# Shaping a Minibinder Against an M23 Peptidase Domain

The target was a peptidase M23 domain-containing protein from bdelloid rotifers (Bdelloidea), and the sequence used may represent a single domain of it. Its site combined several strands with loops bearing arginine, histidine and tyrosine side chains.

Target sequence: MSLSGIVKSSHVSVIAITDGLTGSNGLNSAMSRILPSTGQTQAHITSPYGSTATRRNHGGVDLNYNVGQSGINLKHPTVHSPVNGKVTFVGGQYGTIKIQDAHRVSHEILHTNSQNVRVGSSVRAGEPIGTMGGVGPRGRNQYPQHVHYQIKENNKPVNPQTWWSQNSG

Starting minibinder, 87 residues: SADERLERELDARFDRFVHAYGGQSERFLDFMLDLLRRYRGYPVLRRIMRRLWREFVIAFDGGDEDSVDDEEFDEFYRRIRARLEAE

Computed backbone of the complex, before any changes:
Amino acid sequence: MSLSGIVKSSHVSVIAITDGLTGSNGLNSAMSRILPSTGQTQAHITSPYGSTATRRNHGGVDLNYNVGQSGINLKHPTVHSPVNGKVTFVGGQYGTIKIQDAHRVSHEILHTNSQNVRVGSSVRAGEPIGTMGGVGPRGRNQYPQHVHYQIKENNKPVNPQTWWSQNSG
Amino acid sequence: SADERLERELDARFDRFVHAYGGQSERFLDFMLDLLRRYRGYPVLRRIMRRLWREFVIAFDGGDEDSVDDEEFDEFYRRIRARLEAE
């Protein structure tokens, strides 16, 4: 048994540590599907799930690029579905797209600037569904451009990191 | 009206806050505490704070347009009033 296998494991461990840091393969993969790497940067969580100063046991995760600080409110990168599913809601005052997966779990992306799906559409994981925006009830650019991603089971928010760790490898 | 003017001013302050800090909930708590500190003498303030709180939680904290309720705001409001009084 040679130490060279251990060294290769160290290289894999670096990859695994990165995956563990971003919430395992499941959540990290879902985030990478929603906002694919641009080659210069990748999406990261800007606001985590959990108890917050504003609400108890509510939320999702906020995702964004920080690509050169340029034009964040002027650029509308494509956003994609995190799952295979059926679109159940499009638009509203917050630019929301809701996608129900095969187990009736709702995956929800808010603030989209545009939506290219309709209620009833079937979508695959990684399929384009719209563009990142900052849509709110008082205007299309009310919020800084970002993605709010939330998961609801039985119409109740759950921690996306926990959910993905339990529902994908 | 004076109420409408205040509401537009507070909307503008909220929009500047969100552009500066995004959906950071601890920063939002500080923002709302500051509104209460500065404007507590205005009867309309609580209504404006409820609307801004609702906008924030739907936008950033997992709220749903159809399900966010007043009891959650009332709990939040009691907490920030308590925090202000402890100052």

All structures, and the effect of every sequence change, were computed rather than measured. Each trial altered the parent sequence, meaning the best design so far, and its swaps were carried forward only if the variant ranked higher.

## Trial 1: Positions 60 and 65

The binder received methionine in place of Phe60 and isoleucine in place of Glu65. Phe60, in helix 3, had rested against target Tyr143 and His146, while Glu65, in the following loop, had touched target Gly92 and Tyr94 and hydrogen-bonded to the Gln93 backbone.

The variant ranked lower and could not be placed reliably on the target. Losing the aromatic ring, the hydrogen bond or both may have been responsible.

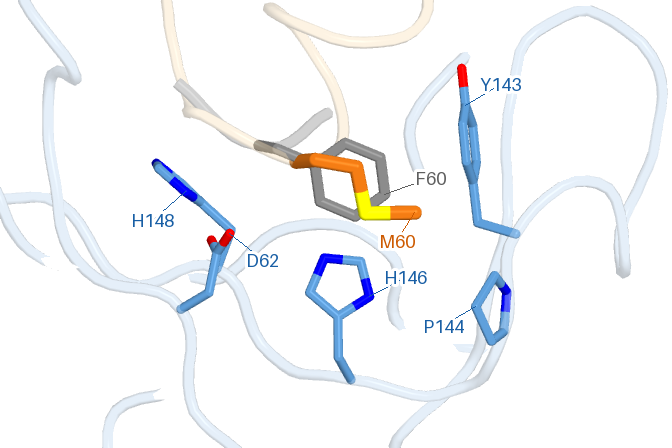
Methionine (orange) in place of binder Phe60 (gray), with target residues including Tyr143 and His146 in blue. Only one of the repeated predictions is pictured each time, with dashes for its possible hydrogen bonds; the text counts only contacts that most of the models share.

## Trial 2: Position 15

Glutamate was put in place of Asp15, a helix 1 residue that formed a salt bridge with target Arg138.

This swap ranked below the parent sequence and left the binder's position uncertain. Since the charge was unchanged, the extra methylene may have upset the geometry of the pair.

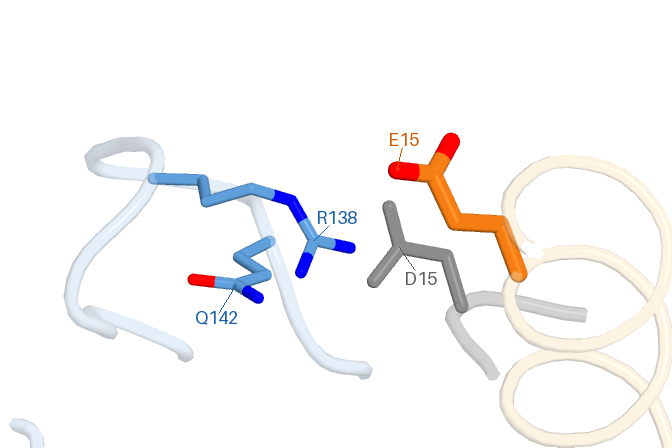
Glutamate in place of binder Asp15, with target Arg138 and Gln142.

## Trial 3: Position 55

Helix 3 took isoleucine in place of Glu55. The glutamate had lain against target Pro137, paired with Arg138, and hydrogen-bonded to Gln142 and, through its backbone, to Tyr143.

The ranking fell, and no dependable arrangement emerged. A hydrocarbon side chain can supply neither a salt bridge nor a hydrogen bond, which probably mattered beside this polar loop.

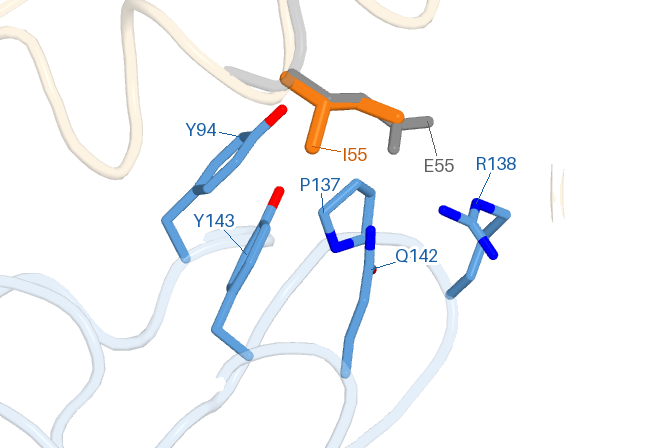
Isoleucine in place of binder Glu55, overlaid on the parent's pose, with target Pro137, Arg138, Gln142 and Tyr143.

## Trial 4: Position 57

This trial put alanine in place of Val57, which leaned on target Arg55 from helix 3.

The two designs ranked about level, so valine stayed. Alanine made no lasting contact, but gains elsewhere, including a salt bridge from binder Asp11 to target Arg138, may have compensated.

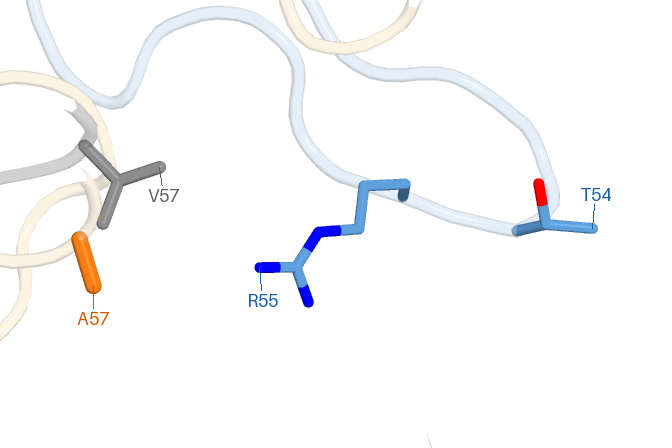
Alanine in place of binder Val57, with target Thr54 and Arg55.

## Trial 5: Position 58

Leucine went in place of Ile58, a helix 3 residue that lay against target Tyr94.

The design ranked lower, with no trustworthy placement. These isomers differ in where they branch, so shape was a likelier cause than hydrophobicity.

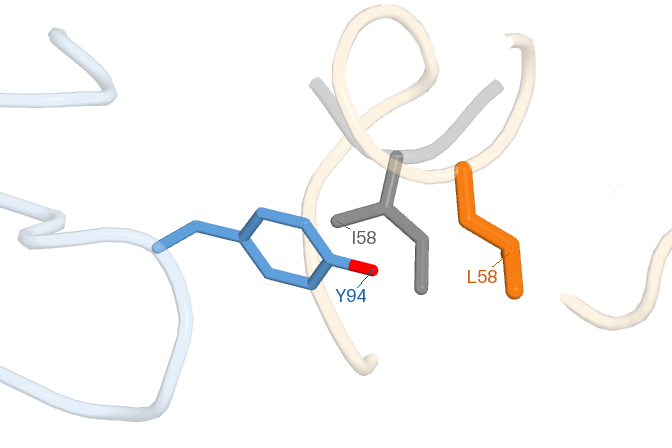
Leucine in place of binder Ile58, with target Tyr94.

## Trial 6: Position 61

The loop after helix 3 received leucine in place of Asp61. Aspartate had hydrogen-bonded to target Thr52 and Thr54 and touched Arg55.

The variant ranked higher and became the parent sequence. Leucine only grazed target Asn57, His58, Gly59 and Pro157, and other contacts disappeared, including the salt bridge from binder Glu72 to target Arg55. The contacts did not explain the gain, although removing a partly buried charge might have helped.

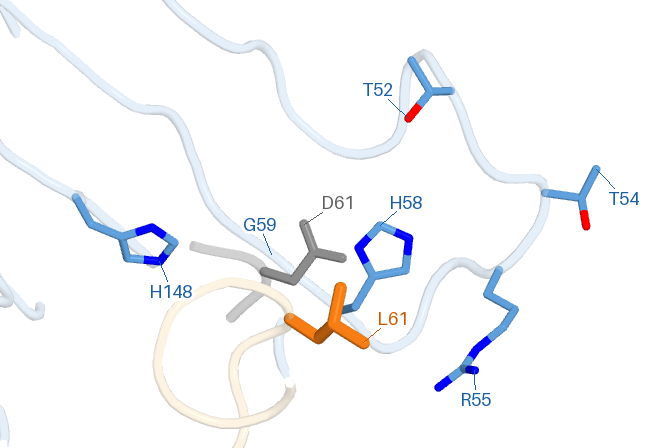
Leucine in place of binder Asp61, with target Thr52, Thr54, Arg55, His58 and Gly59.

## Trial 7: Position 59

Tyrosine was introduced in place of Ala59, whose methyl group projected from helix 3 against target Tyr94 and Tyr143.

This design ranked far lower and lacked a credible placement. The space beside those two rings probably could not accommodate a third.

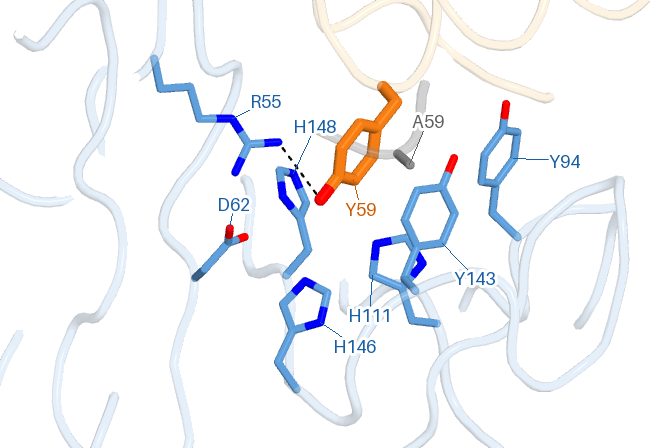
Tyrosine in place of binder Ala59, with target residues including Tyr94, His111 and Tyr143.

## Trial 8: Positions 55 and 61

Two swaps came together: aspartate in place of Glu55 and aspartate in place of Leu61. Glu55 had engaged target Pro137, Arg138 and Gln142, while Leu61 had skimmed target Asn57 through Gly59 and Pro157.

The pair ranked far below the parent sequence, and the complex was poorly defined. Undoing the earlier gain at position 61 probably contributed, and the shorter acid at 55 may have fallen short of its partners, but their shares could not be separated.

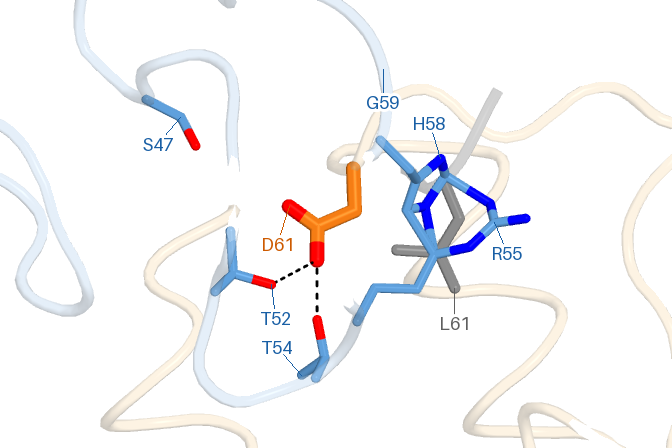
Aspartate in place of binder Leu61, with target residues including Thr52, Thr54, Arg55 and His58.

## Trial 9: Position 58

Valine was tried in place of Ile58, the helix 3 neighbor of target Tyr94.

The ranking was essentially unchanged, and isoleucine remained. Valine still met Tyr94, and new contacts included a salt bridge from binder Glu26 to target Arg55. Unlike leucine, valine shares isoleucine's branching at the beta carbon, which may explain why it was tolerated.

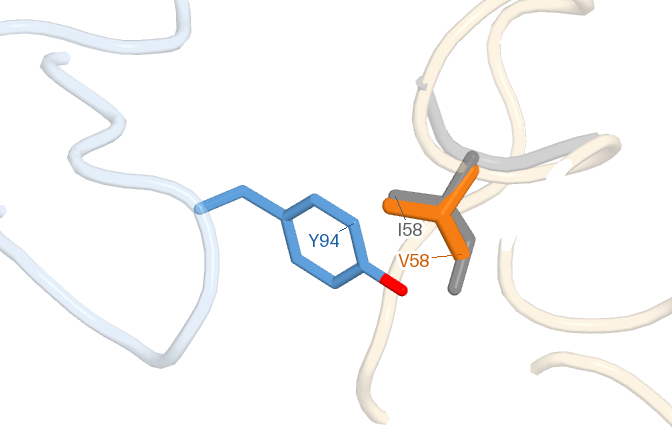
Valine in place of binder Ile58, with target Tyr94.

## Trial 10: Position 53

Helix 3 received tyrosine in place of Trp53, which by now had no consistent contact with the target.

Ranking higher, this variant became the parent sequence. Tyrosine made no regular contact either, although binder His19 now met target Pro144 and binder Leu61 settled against target Asn57. The benefit was presumably indirect, perhaps through the way the helices sat together.

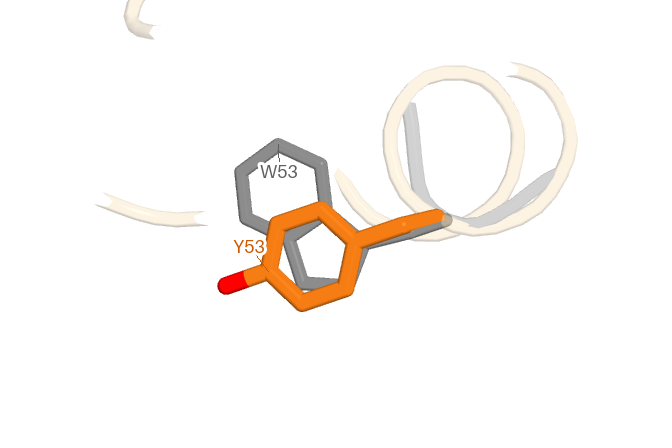
Tyrosine in place of binder Trp53, with no target residue near enough to be drawn.

## Trial 11: Position 25

Alanine went in place of Ser25, a helix 2 residue that hydrogen-bonded to the backbone of target Arg56.

The swap ranked lower. Alanine touched target Asn57 instead, and binder His19 parted from target Pro144. Loss of the hydroxyl and its hydrogen bond was the simplest explanation.

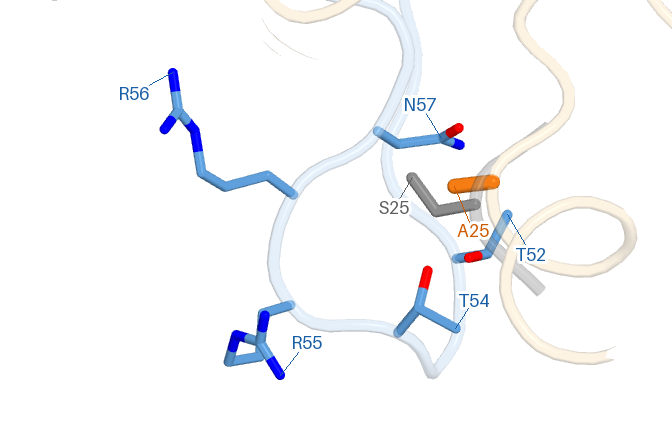
Alanine in place of binder Ser25, with target residues including Arg55, Arg56 and Asn57.

## Trial 12: Position 59

This trial put histidine in place of Ala59, which in the current parent sequence rested on target Tyr143.

The variant ranked far lower, and its position on the target was unresolved. Together with the tyrosine result, this suggested that there was too little room for a ring.

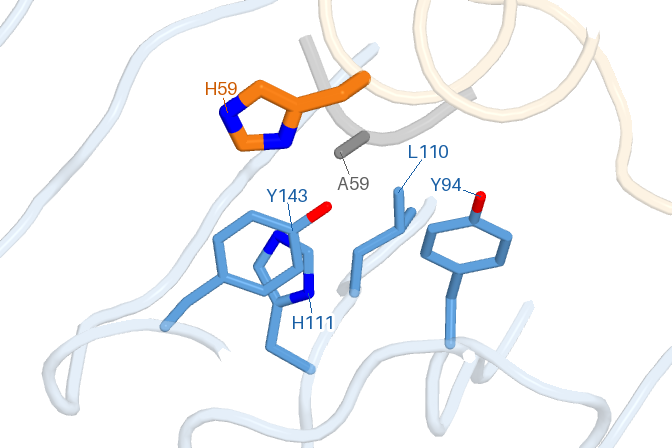
Histidine in place of binder Ala59, with target Tyr94, Leu110, His111 and Tyr143.

## Trial 13: Positions 58 and 67

The binder received valine in place of Ile58 and alanine in place of Ser67. Ile58 had touched target Tyr94, whereas Ser67, in a loop, had no regular partner on the target.

The design ranked far higher, and both swaps were carried forward. Val58 stayed against target Tyr94, and Ala67 made no lasting contact. Elsewhere, binder Gly23 formed a backbone hydrogen bond with target His58, binder Ser25 bonded to target Asn57, and binder Glu26 lay against target Arg55. Binder Val18 and His19 lost their contacts.

A closer fit along the target's Arg55 to His58 loop may have produced the gain. Valine alone had been neutral in an earlier parent sequence and Ala67 was never tried alone, so neither could take sole credit.

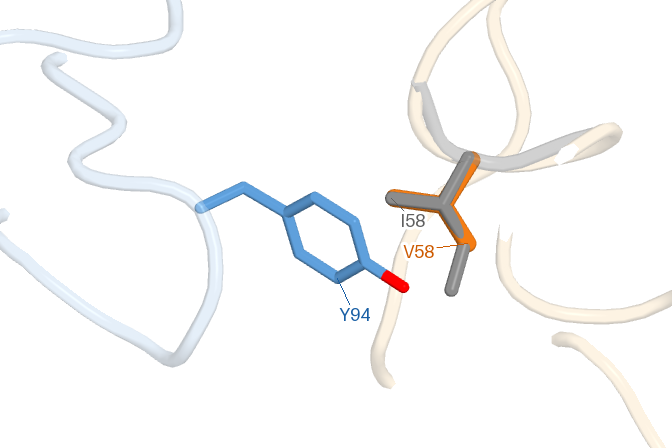
Valine in place of binder Ile58, beside target Tyr94.

## Trial 14: Position 58

Tyrosine was put in place of Val58, which sat against target Tyr94.

The result ranked lower. The new ring kept that contact and hydrogen-bonded to target Thr96. However, binder Asp64 lost its salt bridge with target Lys98, and binder Glu65 left target Phe89 and Gly92. The added bulk may have displaced the binder's acidic loop, outweighing the new contacts.

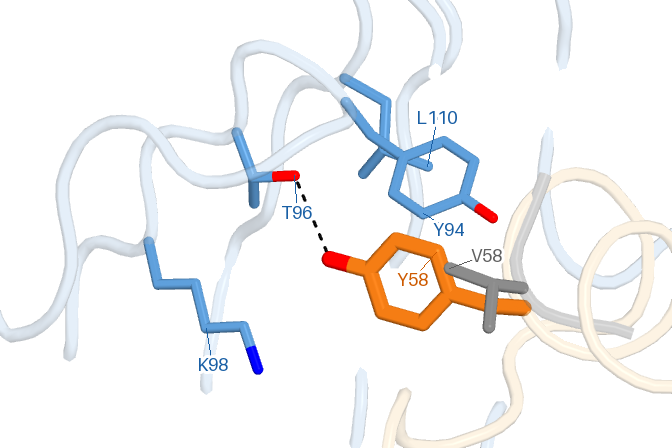
Tyrosine in place of binder Val58, with target Tyr94, Thr96, Lys98 and Leu110.

## Trial 15: Position 61

Glutamate went in place of Leu61, the loop residue now lying against target Arg56 and Asn57.

This swap ranked far lower. Glutamate still touched Asn57, but binder Gly23, Ser25 and Glu26 each lost a contact with the same target loop. As with aspartate, a carboxylate seemed to suit this spot less than leucine despite the nearby arginines, perhaps because stripping water from a charge is costly.

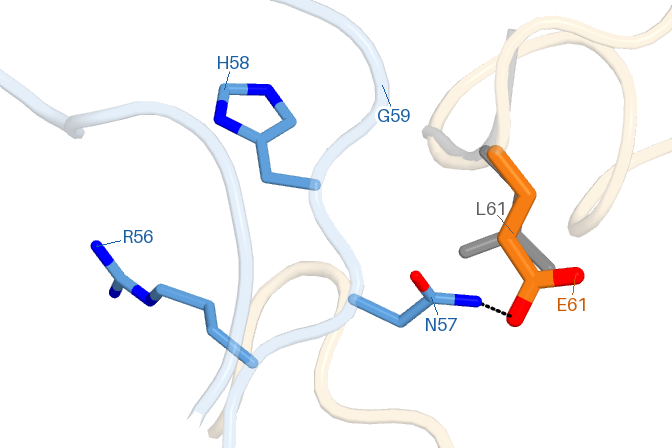
Glutamate in place of binder Leu61, with target Arg56, Asn57, His58 and Gly59.

## Trial 16: Position 11

Helix 1 took glutamate in place of Asp11, which rested against target Arg138.

The variant ranked about even with the parent sequence and was not kept. Glutamate made the same contact, suggesting that side-chain length mattered less here than at position 15.

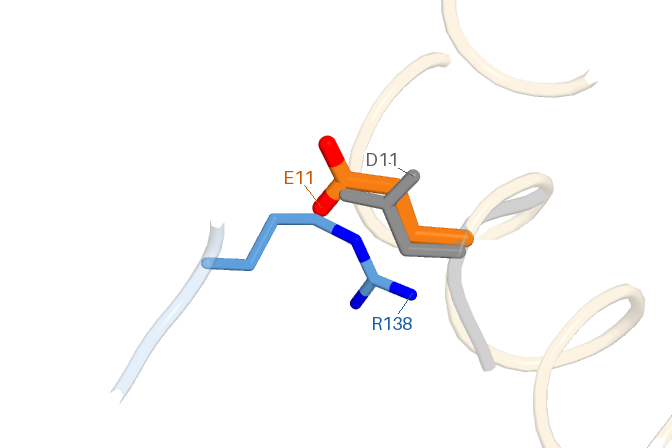
Glutamate in place of binder Asp11, with target Arg138.

## Trial 17: Positions 19 and 60

This trial combined leucine in place of His19 with asparagine in place of Phe60. His19, in helix 1, had no persistent target contact. Phe60 had lain against target Tyr143 and shared a backbone hydrogen bond with target Gly59.

The combination ranked far lower. Leu19 just brushed target Pro144, while Asn60 kept the backbone bond but lost the contact with target Tyr143. Binder Gly23 and Ser25 also lost hydrogen bonds. Removal of the aromatic ring was a plausible cause, although neither swap was tested alone.

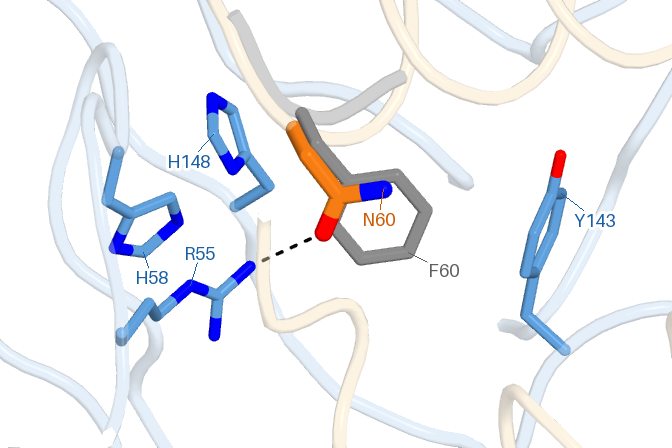
Asparagine in place of binder Phe60, with target Arg55, His58, Tyr143 and His148.

## The resulting design

The best design came from trial 13 and ranked far higher than the start, with a confidently predicted interface. It carried tyrosine in place of Trp53, valine in place of Ile58, leucine in place of Asp61 and alanine in place of Ser67.

Final sequence: SADERLERELDARFDRFVHAYGGQSERFLDFMLDLLRRYRGYPVLRRIMRRLYREFVVAFLGGDEDAVDDEEFDEFYRRIRARLEAE

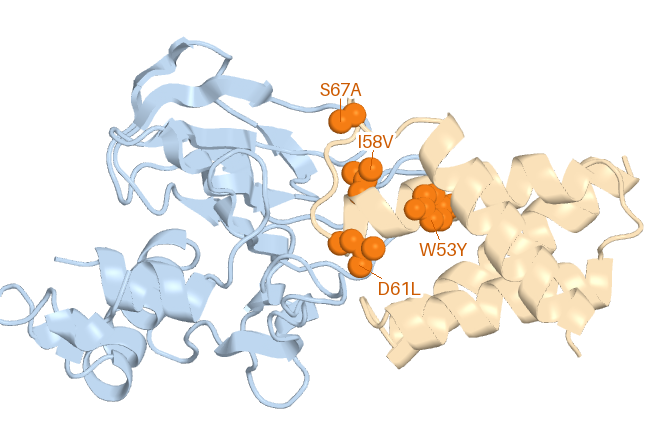
The final complex, with the target pale blue, the binder pale orange and the side chains that differ from the start as orange spheres.

## What this target wants from a binder

The predictions favored well-placed acids facing the target's basic residues. Binder Asp15 and Glu55 paired with target Arg138, and designs that changed either ranked lower, whereas position 11 accepted either acid. Binder Glu26, Asp64 and Glu72 paired with target Arg55, Lys98 and Arg56, respectively, although these positions were never varied. Binder Glu65 lay across target Phe89, Gly92 and Tyr94.

Against target Tyr94 and Tyr143, the preferred binder surface was nonpolar and closely fitted: valine or isoleucine at 58, alanine at 59 and, on the evidence of paired swaps only, phenylalanine at 60. Along the target's Arg55 to Gly59 loop, the predictions favored leucine at binder position 61, a serine hydroxyl at 25, and backbone hydrogen bonds from Gly23 and Phe60. Binder Tyr53, and possibly Ala67, appeared to help indirectly.

The changes to avoid, according to the predictions, were rings at binder position 59, acids at 61, leucine or tyrosine at 58, a longer acid at 15, and loss of the polar groups at 25 and 55.